Stepwise substitutions in a minibinder against a DUF6843 protein

The target is a DUF6843 domain-containing protein from Bacteroidota.

Target sequence: MRTTLIFLSLLFIMIGCSTGGEQEVLVVPKNFKGYVLVIFDQKNGQPIRYMGKKRVYEIPANGILKTQFKVNNGWRDLTEYYVNEISPENMLPSFVEAEKIPKGKTVGFMGETGTVKKNSKSTERVEFSEFYIGARSDIEKAKNLVEKLDIANL

Starting binder sequence: MIREFQVGDSVVEVDEDSGEIVVPSVDGVPPSIKAHRKARKAVAEHYGVDPDSREFKFTKLRLRR

The predicted pose of the binder on its target:
């Protein structure tokens, strides 16, 4: 009995480490275009919100969300992007590979999920995800803008 | 196993078991997405993976060890 419980606990841990990520829903304000940064594991960030089993990120007008969610590692389906409110009519097409974005179409585009240390001597980490909303040219412009941000001090 | 890569002025850490890539800040230079992108591209090139692939973006490196 106890050996079985230990085995089940180890199996649960391994399943947790190898389990896919959670599905994501990202909601931006009307007429939003540009970059979205989600900064994870922020005590004073936006409270965790789910729609069923999907994480919901409600993006502020400046595109920078500090959230209480932990970073979302692992395999998952494409992020769902909505303008204004979650409904089929407000959904944008979702892309991960830049060369597949149709010319002239406004889309949701996933950038990278990353981890940086706060400084060379710290064990403290800042974990983030990049997303972009717009046509291809809007996305390229926003990617250049986001490169200048100081992630550790947002 | 932690593997270290020199990328410009930064030493990038890769945990080959988990696939985690960590980019430290350089003293006096705040951490940046530009530095992170450069590091991820260098790591992807080393392991022979497409840095723009869905697999690389969603899952950590598990392909070649």
């Amino acid at each position: 009995m106890r050996t079985t419980l230990i085995f089940l606990s180890l199996l649960f841990i391994m399943i947790g480490c190898s389990t896919g990520g959670e599905q994501e829903v990202l909601v931006v304000p009307k007429n939003f275009k540009g970059y979205v940064l989600v900064i994870f594991d922020q005590k004073n960030g936006q409270p965790i919100r789910y729609m069923g089993k999907k994480r919901v990120y409600e993006i502020p007008a400046n595109g920078i969300l500090k959230t209480q969610f932990k970073v979302n590692n692992g395999w998952r389906d494409l992020t769902e992007y909505y303008v204004n409110e979650i409904s089929p009519e407000n959904m944008l097409p979702s892309f991960v590979e830049a060369e597949k974005i149709p010319k002239g179409k406004t889309v949701g585009f996933m950038g990278e999920t990353g981890t940086v240390k706060k400084n060379s001597k710290s064990t403290e980490r800042v974990e983030f995800s990049e997303f972009y909303i717009g046509a291809r040219s809007d996305i390229e412009k926003a990617k250049n803008l986001v490169e200048k941000l100081d992630i550790a001090n947002l | 196993m932690i593997r270290e890569f020199q990328v410009g002025d930064s030493v990038v850490e890769v945990d080959e078991d988990s696939g985690e890539i960590v980019v430290p800040s350089v003293d006096g230079v705040p951490p940046s997405i530009k530095a992170h992108r450069k590091a991820r591209k260098a790591v992807a090139e080393h392991y022979g993976v497409d840095p723009d692939s869905r697999e690389f973006k969603f899952t950590k490196l598990r392909l070649r060890r």

Every structure here is a prediction, and every binding outcome is inferred from those models rather than measured.

If we introduce H36R/F58R into the starting design, our first reference, we see much looser predicted binding. In the reference, H36 in the binder's first helix rests against target G114 and F128, while F58 in its second helix lies among target W75, R76, V96 and M110. The variant cannot be placed reliably on the target. Two new charges may suit these largely nonpolar patches poorly, but we cannot tell which substitution is responsible.

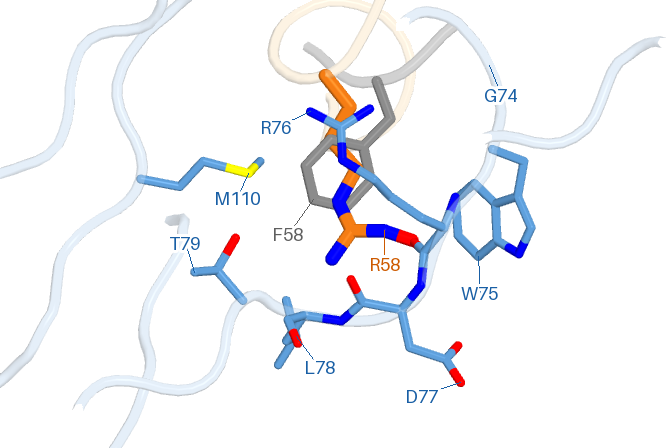
F58R near target W75, R76 and M110, with the old side chain gray, the new one orange and target residues blue. Only one of the repeated predictions is pictured each time, with dashes for its possible hydrogen bonds; the discussion ignores those that don't recur across predictions.

With K34M/F58L, the binder is predicted to grip the target about the same, so the reference stays. In the first helix, M34 touches target E147 as the lysine does and adds a backbone hydrogen bond to it. L58 keeps target W75 and M110, loses V96, and shifts its backbone hydrogen bond from G74 to R76. An aromatic ring at position 58 seems dispensable.

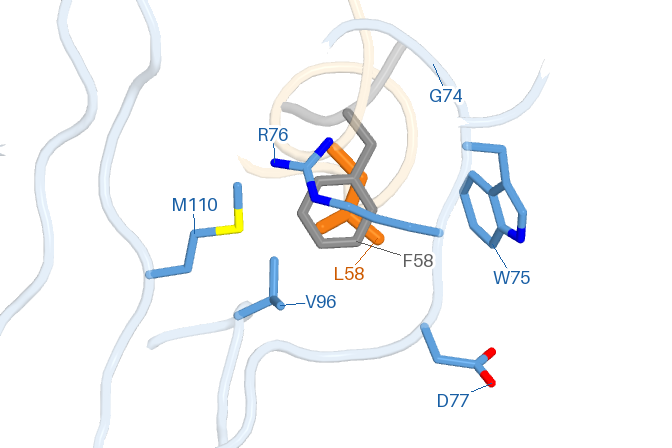
F58L among target G74, W75, R76, V96 and M110.

When we assess D27L/P31S, the modelled binder falls far short of the reference. Both positions lie in the loop before the first helix, where D27 hydrogen-bonds to target S120 and P31 nestles against target V116 and A152. Leucine cannot make that side-chain bond, and serine lacks proline's rigid ring. Either loss could matter, but the variant yields no trustworthy complex to inspect.

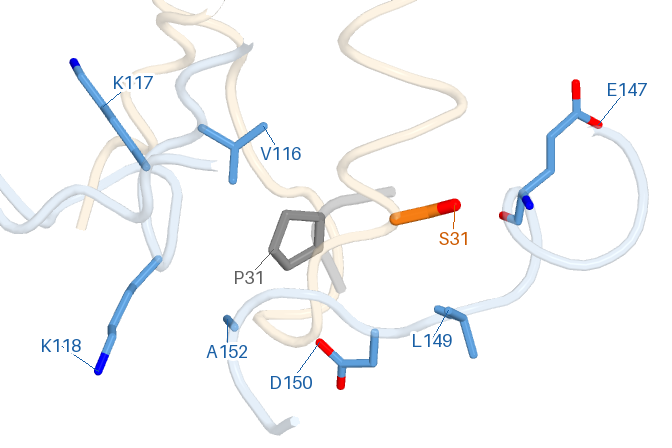
P31S, overlaid on the reference pose, near target V116, D150 and A152.

In the P31L variant, the binder's predicted hold on the target is weaker. Its placement is again uncertain, but this step isolates position 31. Because leucine is also nonpolar, the proline probably offers more than a greasy surface for target V116 and A152, perhaps a compact fit or a restraint on the loop's shape.

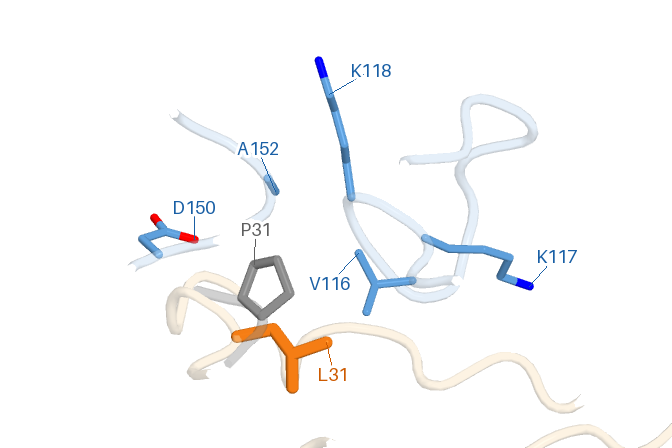
P31L beside target V116, K118 and A152.

After P30S/F58Q, the binder is expected to bind much more tightly, and this variant becomes the reference. Where loop residue P30 simply leans on target D150, serine hydrogen-bonds to both D150 and N153. Q58 retains the backbone bond to target G74 and the contact with M110, and adds hydrogen bonds with R76. Both sites appear to reward polar groups that find partners, although we cannot divide the credit between them.

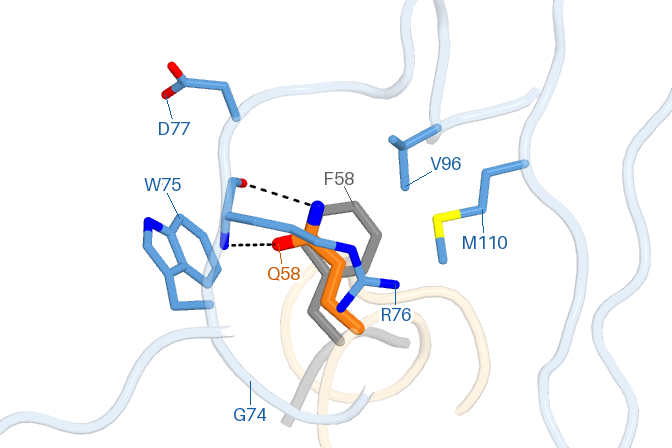
F58Q with target G74, W75, R76 and M110.

In terms of predicted binding, V23W/I33N is a large step backward. V23, in the binder's third strand, pairs its backbone with target T115 and K117; tryptophan loses that pairing and touches V116 instead. I33, in the first helix, sits against the target's nonpolar L37, V146 and I151. Asparagine gains a hydrogen bond to target E130 but gives up L37. Disturbed strand pairing, a polar group in a hydrophobic patch, or both may be the cause.

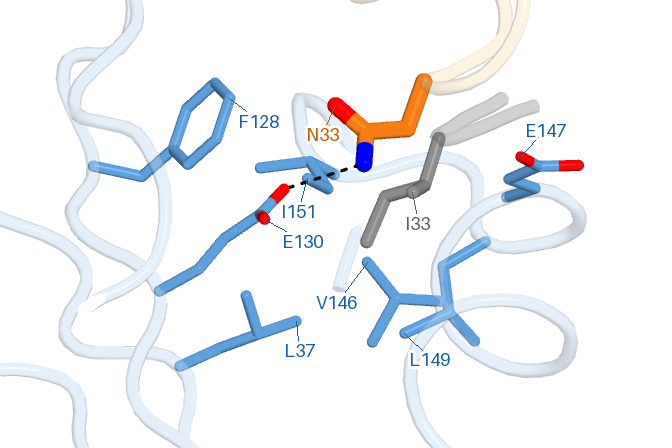
I33N among target L37, E130, V146 and I151.

If we introduce R54E, the models show looser binding. R54, in the second helix, stretches across target W75, L78 and V96 and hydrogen-bonds to the backbone of R76. Glutamate keeps only the V96 contact, plausibly because it is shorter and its side chain cannot donate a hydrogen bond.

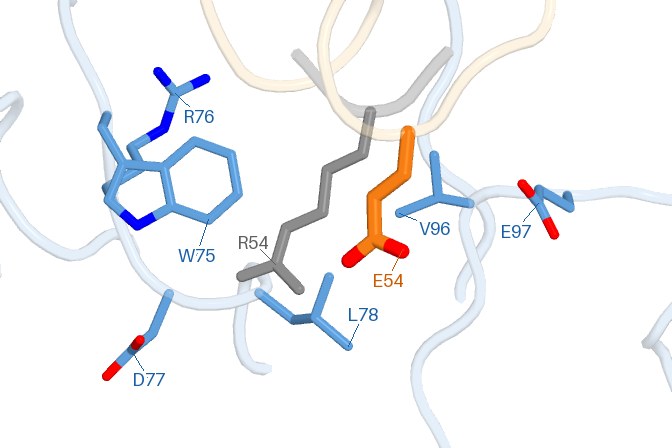
R54E near target W75, R76, L78 and V96.

With E13M, the binder's computed grip on the target is worse. E13, in the second strand, forms a salt bridge with target K117, whereas methionine finds no lasting partner. The negative charge, rather than a long side chain, appears to be what counts here.

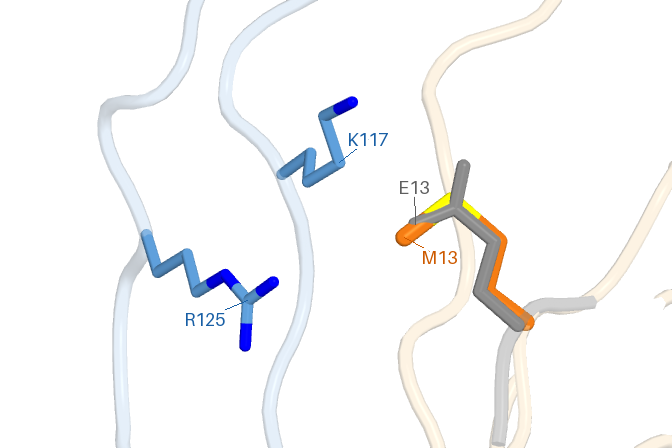
E13M with target K117 and R125.

When we assess K60P, the binder is predicted to underperform the reference. K60, in the loop after the second helix, touches target N73 and makes a backbone hydrogen bond to it. Proline has no amide hydrogen to donate and holds no stable contact, which may explain the decline. Farther away, binder S30 also loses its bonds to target D150 and N153.

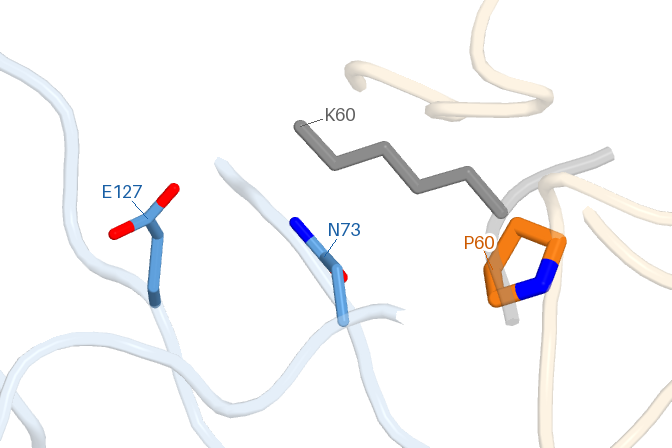
K60P near target N73 and E127.

In the I33R/T59N variant, the modelled hold on the target is weaker. R33 forms salt bridges with target E112 and E130, but loses isoleucine's contact with L37 and its backbone bonds to E147 and L149. Binder loop position 59 meanwhile moves from target G74 to T113. The two effects cannot be separated, but new salt bridges evidently do not guarantee a gain.

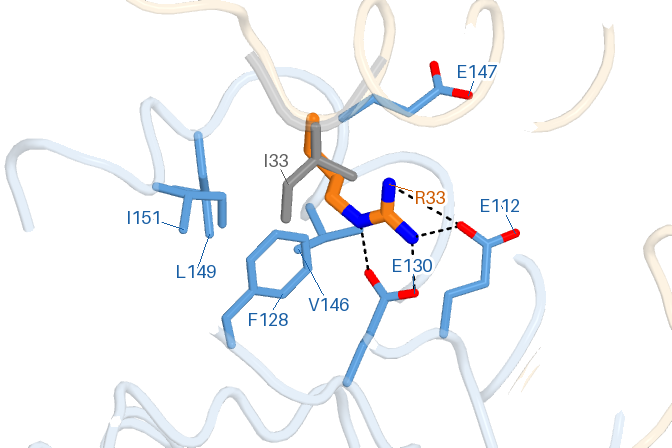
I33R among target E112, E130, V146 and I151.

After E13Y, the binder is expected to bind far more loosely. Like methionine, tyrosine gives up the salt bridge to target K117 and establishes nothing in its place. Two uncharged replacements now support the value of an acid here, though the contacts do not clearly explain why tyrosine costs more.

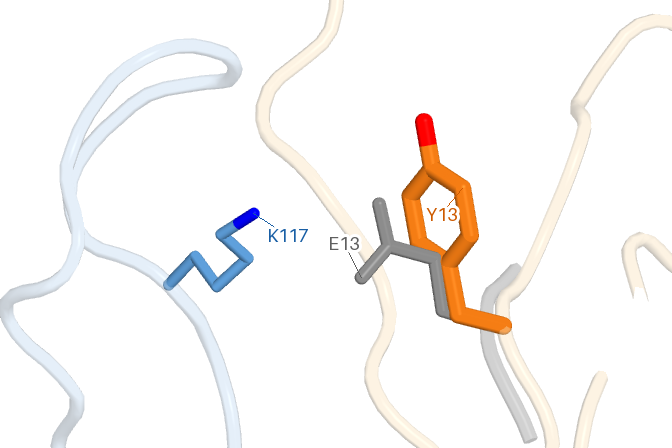
E13Y beside target K117.

For computed binding, I33Y/R37W is a major setback. In the reference, R37 in the binder's first helix forms salt bridges with target E130 and E147 and hydrogen-bonds to Y132 and the backbone of K143. Tryptophan cannot reproduce that network, and tyrosine may crowd the patch that I33 occupies. Both explanations are tentative, since the variant has no dependable bound structure.

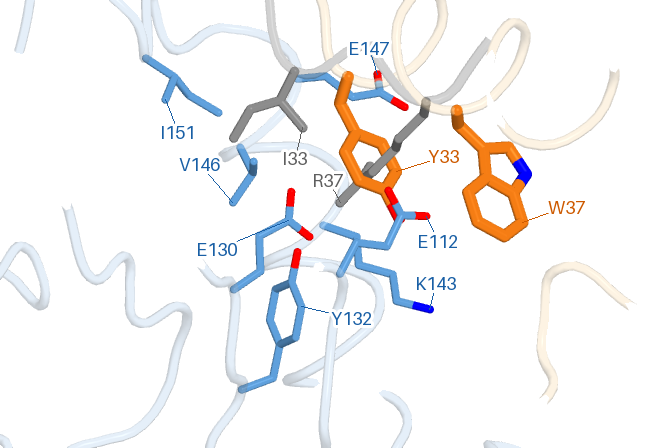
I33Y/R37W near target E130, Y132, V146 and E147.

If we introduce P24S, we see tighter predicted binding, and the substitution joins the reference. P24, in the third strand, only grazes target K117, while serine settles against both K117 and N119. A more flexible backbone may let the strand fit this stretch of the target better. The gain comes even though neighboring binder residue S25 loses its hydrogen bonds to the target backbone.

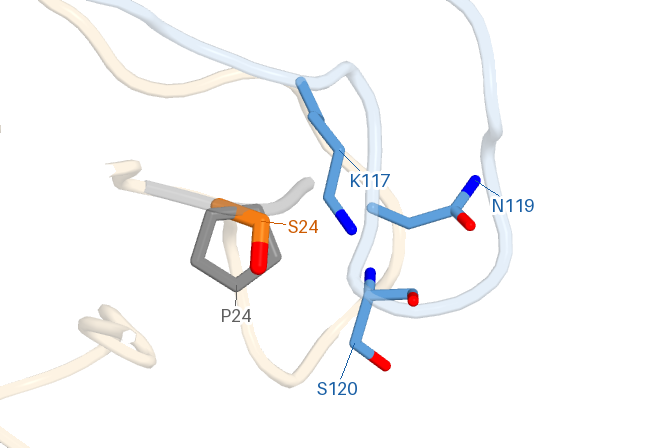
P24S alongside target K117, N119 and S120.

With R54E/Q58R, the binder is predicted to grip the target less well. E54 touches target W75 and V96 but again loses L78 and the bond to R76. R58 reaches target L78 and bonds to the backbones of R76 and D77, while giving up the bonds made by glutamine's own backbone. Since R54E is unfavorable alone, it could account for this result, leaving the effect of Q58R unresolved.

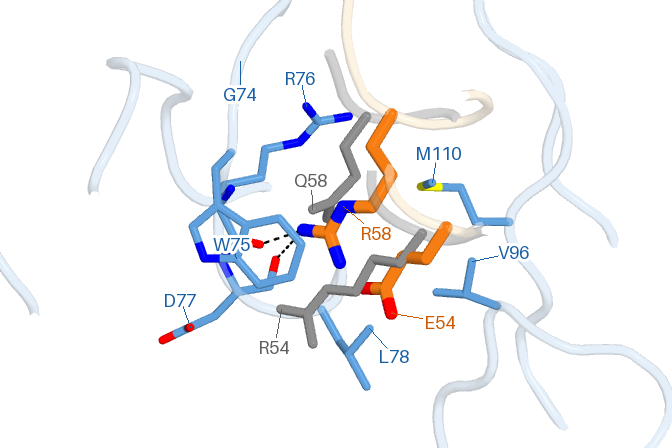
R54E/Q58R with target W75, R76, D77, L78 and V96.

When we assess K57R/K60N, the modelled binder outperforms the reference and replaces it. In the second helix, R57 preserves lysine's hydrogen bonds to the backbones of target V96 and M110, lies along M110 and E112, and adds a backbone bond with T113. N60 only brushes target N73 and T113, where K60 rests against N73. The contacts point toward position 57, but neither substitution is tested alone.

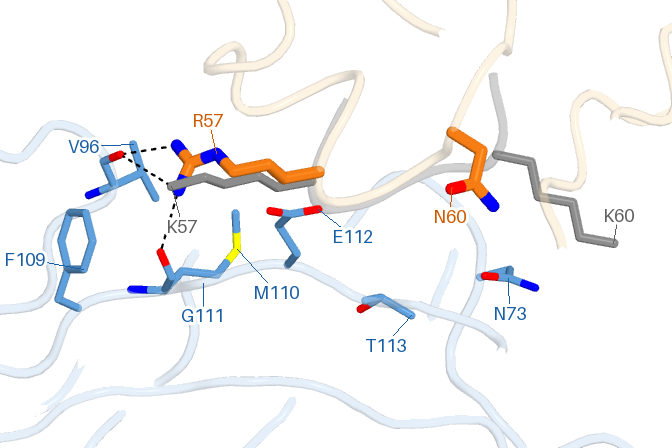
K57R/K60N near target N73, V96, M110, E112 and T113.

In the R40S variant, the predicted hold on the target is stronger, and we carry it forward. R40, in the first helix, has a salt bridge with target E112 and a hydrogen bond to the T113 backbone; serine simply hydrogen-bonds to E112. Binder N60 now bonds to the T113 backbone, and binder R57 gains contact with target G111. The smaller side chain may leave these residues room to settle.

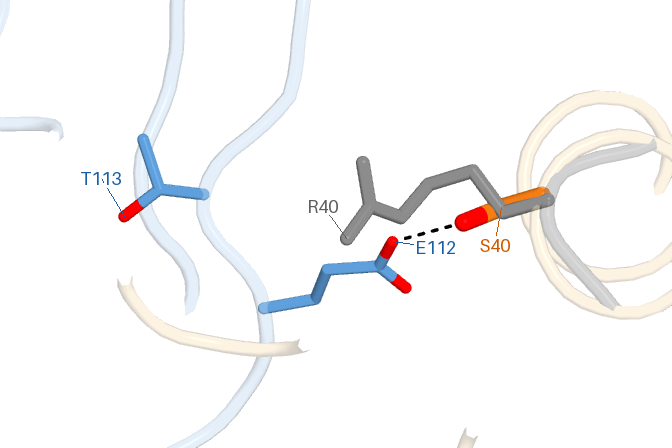
R40S beside target E112 and T113.

After S25L, the binder is expected to bind more loosely, so the serine stays. S25, in the third strand, makes only glancing contact with target N119 and S120, and leucine merely skims S120. These direct contacts explain little. However, binder S24 loses its hydrogen bond to the backbone of target S120, suggesting that the bulkier residue disturbs its neighbor.

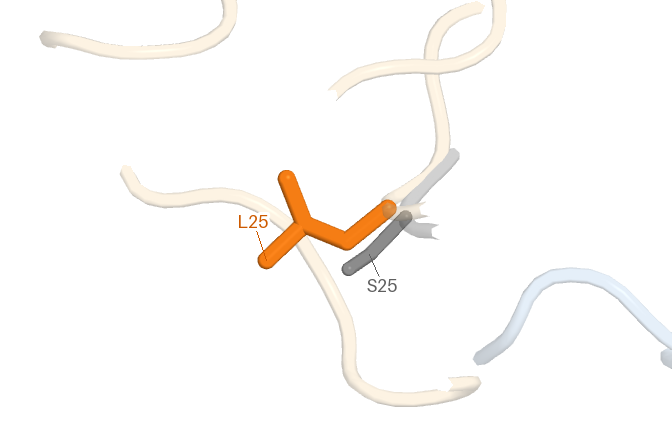
S25L, with no target residue near enough to be drawn.

The best design overall carries P24S/P30S/R40S/K57R/F58Q/K60N. Its interface is modelled with confidence, and its predicted binding is far better than that of the starting design.

Final binder sequence: MIREFQVGDSVVEVDEDSGEIVVSSVDGVSPSIKAHRKASKAVAEHYGVDPDSREFRQTNLRLRR

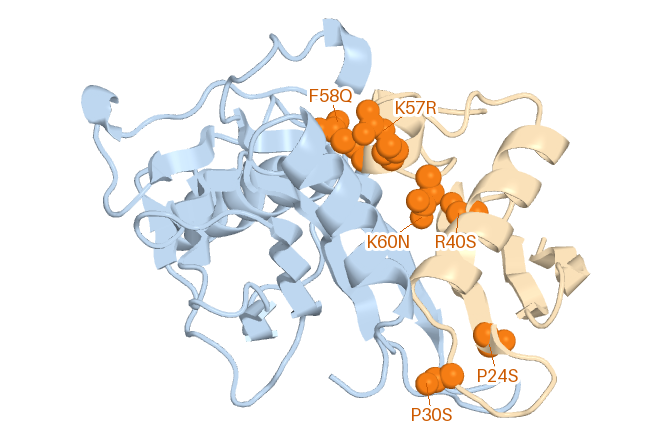
The whole final complex, with the target pale blue, the binder pale orange and the side chains that differ from the start as orange spheres.

Against this target, the predictions favor a binder whose third strand pairs through V23 with target T115 and K117, supported by an acid at position 13 facing K117. Small serines are preferred at binder positions 24 and 25. In the following loop, the models favor proline at 31 against target V116, and the best design has serine at 30 bonding to target D150 and N153.

In the first helix, the favored arrangement has an aliphatic side chain at 33 against target L37, V146 and I151, histidine at 36 against target F128, and arginine at 37 bridging target E130 and E147, although the evidence for these comes from paired substitutions. At binder position 40, a small hydrogen-bonding residue does better than arginine. In the second helix, the predictions favor long polar side chains, R54, R57 and Q58, which lie across the target surface around W75 and M110 while bonding to its backbone.

The models argue against removing the charge at binder position 13, placing leucine at 25 or 31, or putting an acid at 54 or a proline at 60. Polar or bulky residues at 33 also look risky. Throughout, a close fit and well-placed hydrogen bonds appear to be a better guide than simply adding salt bridges.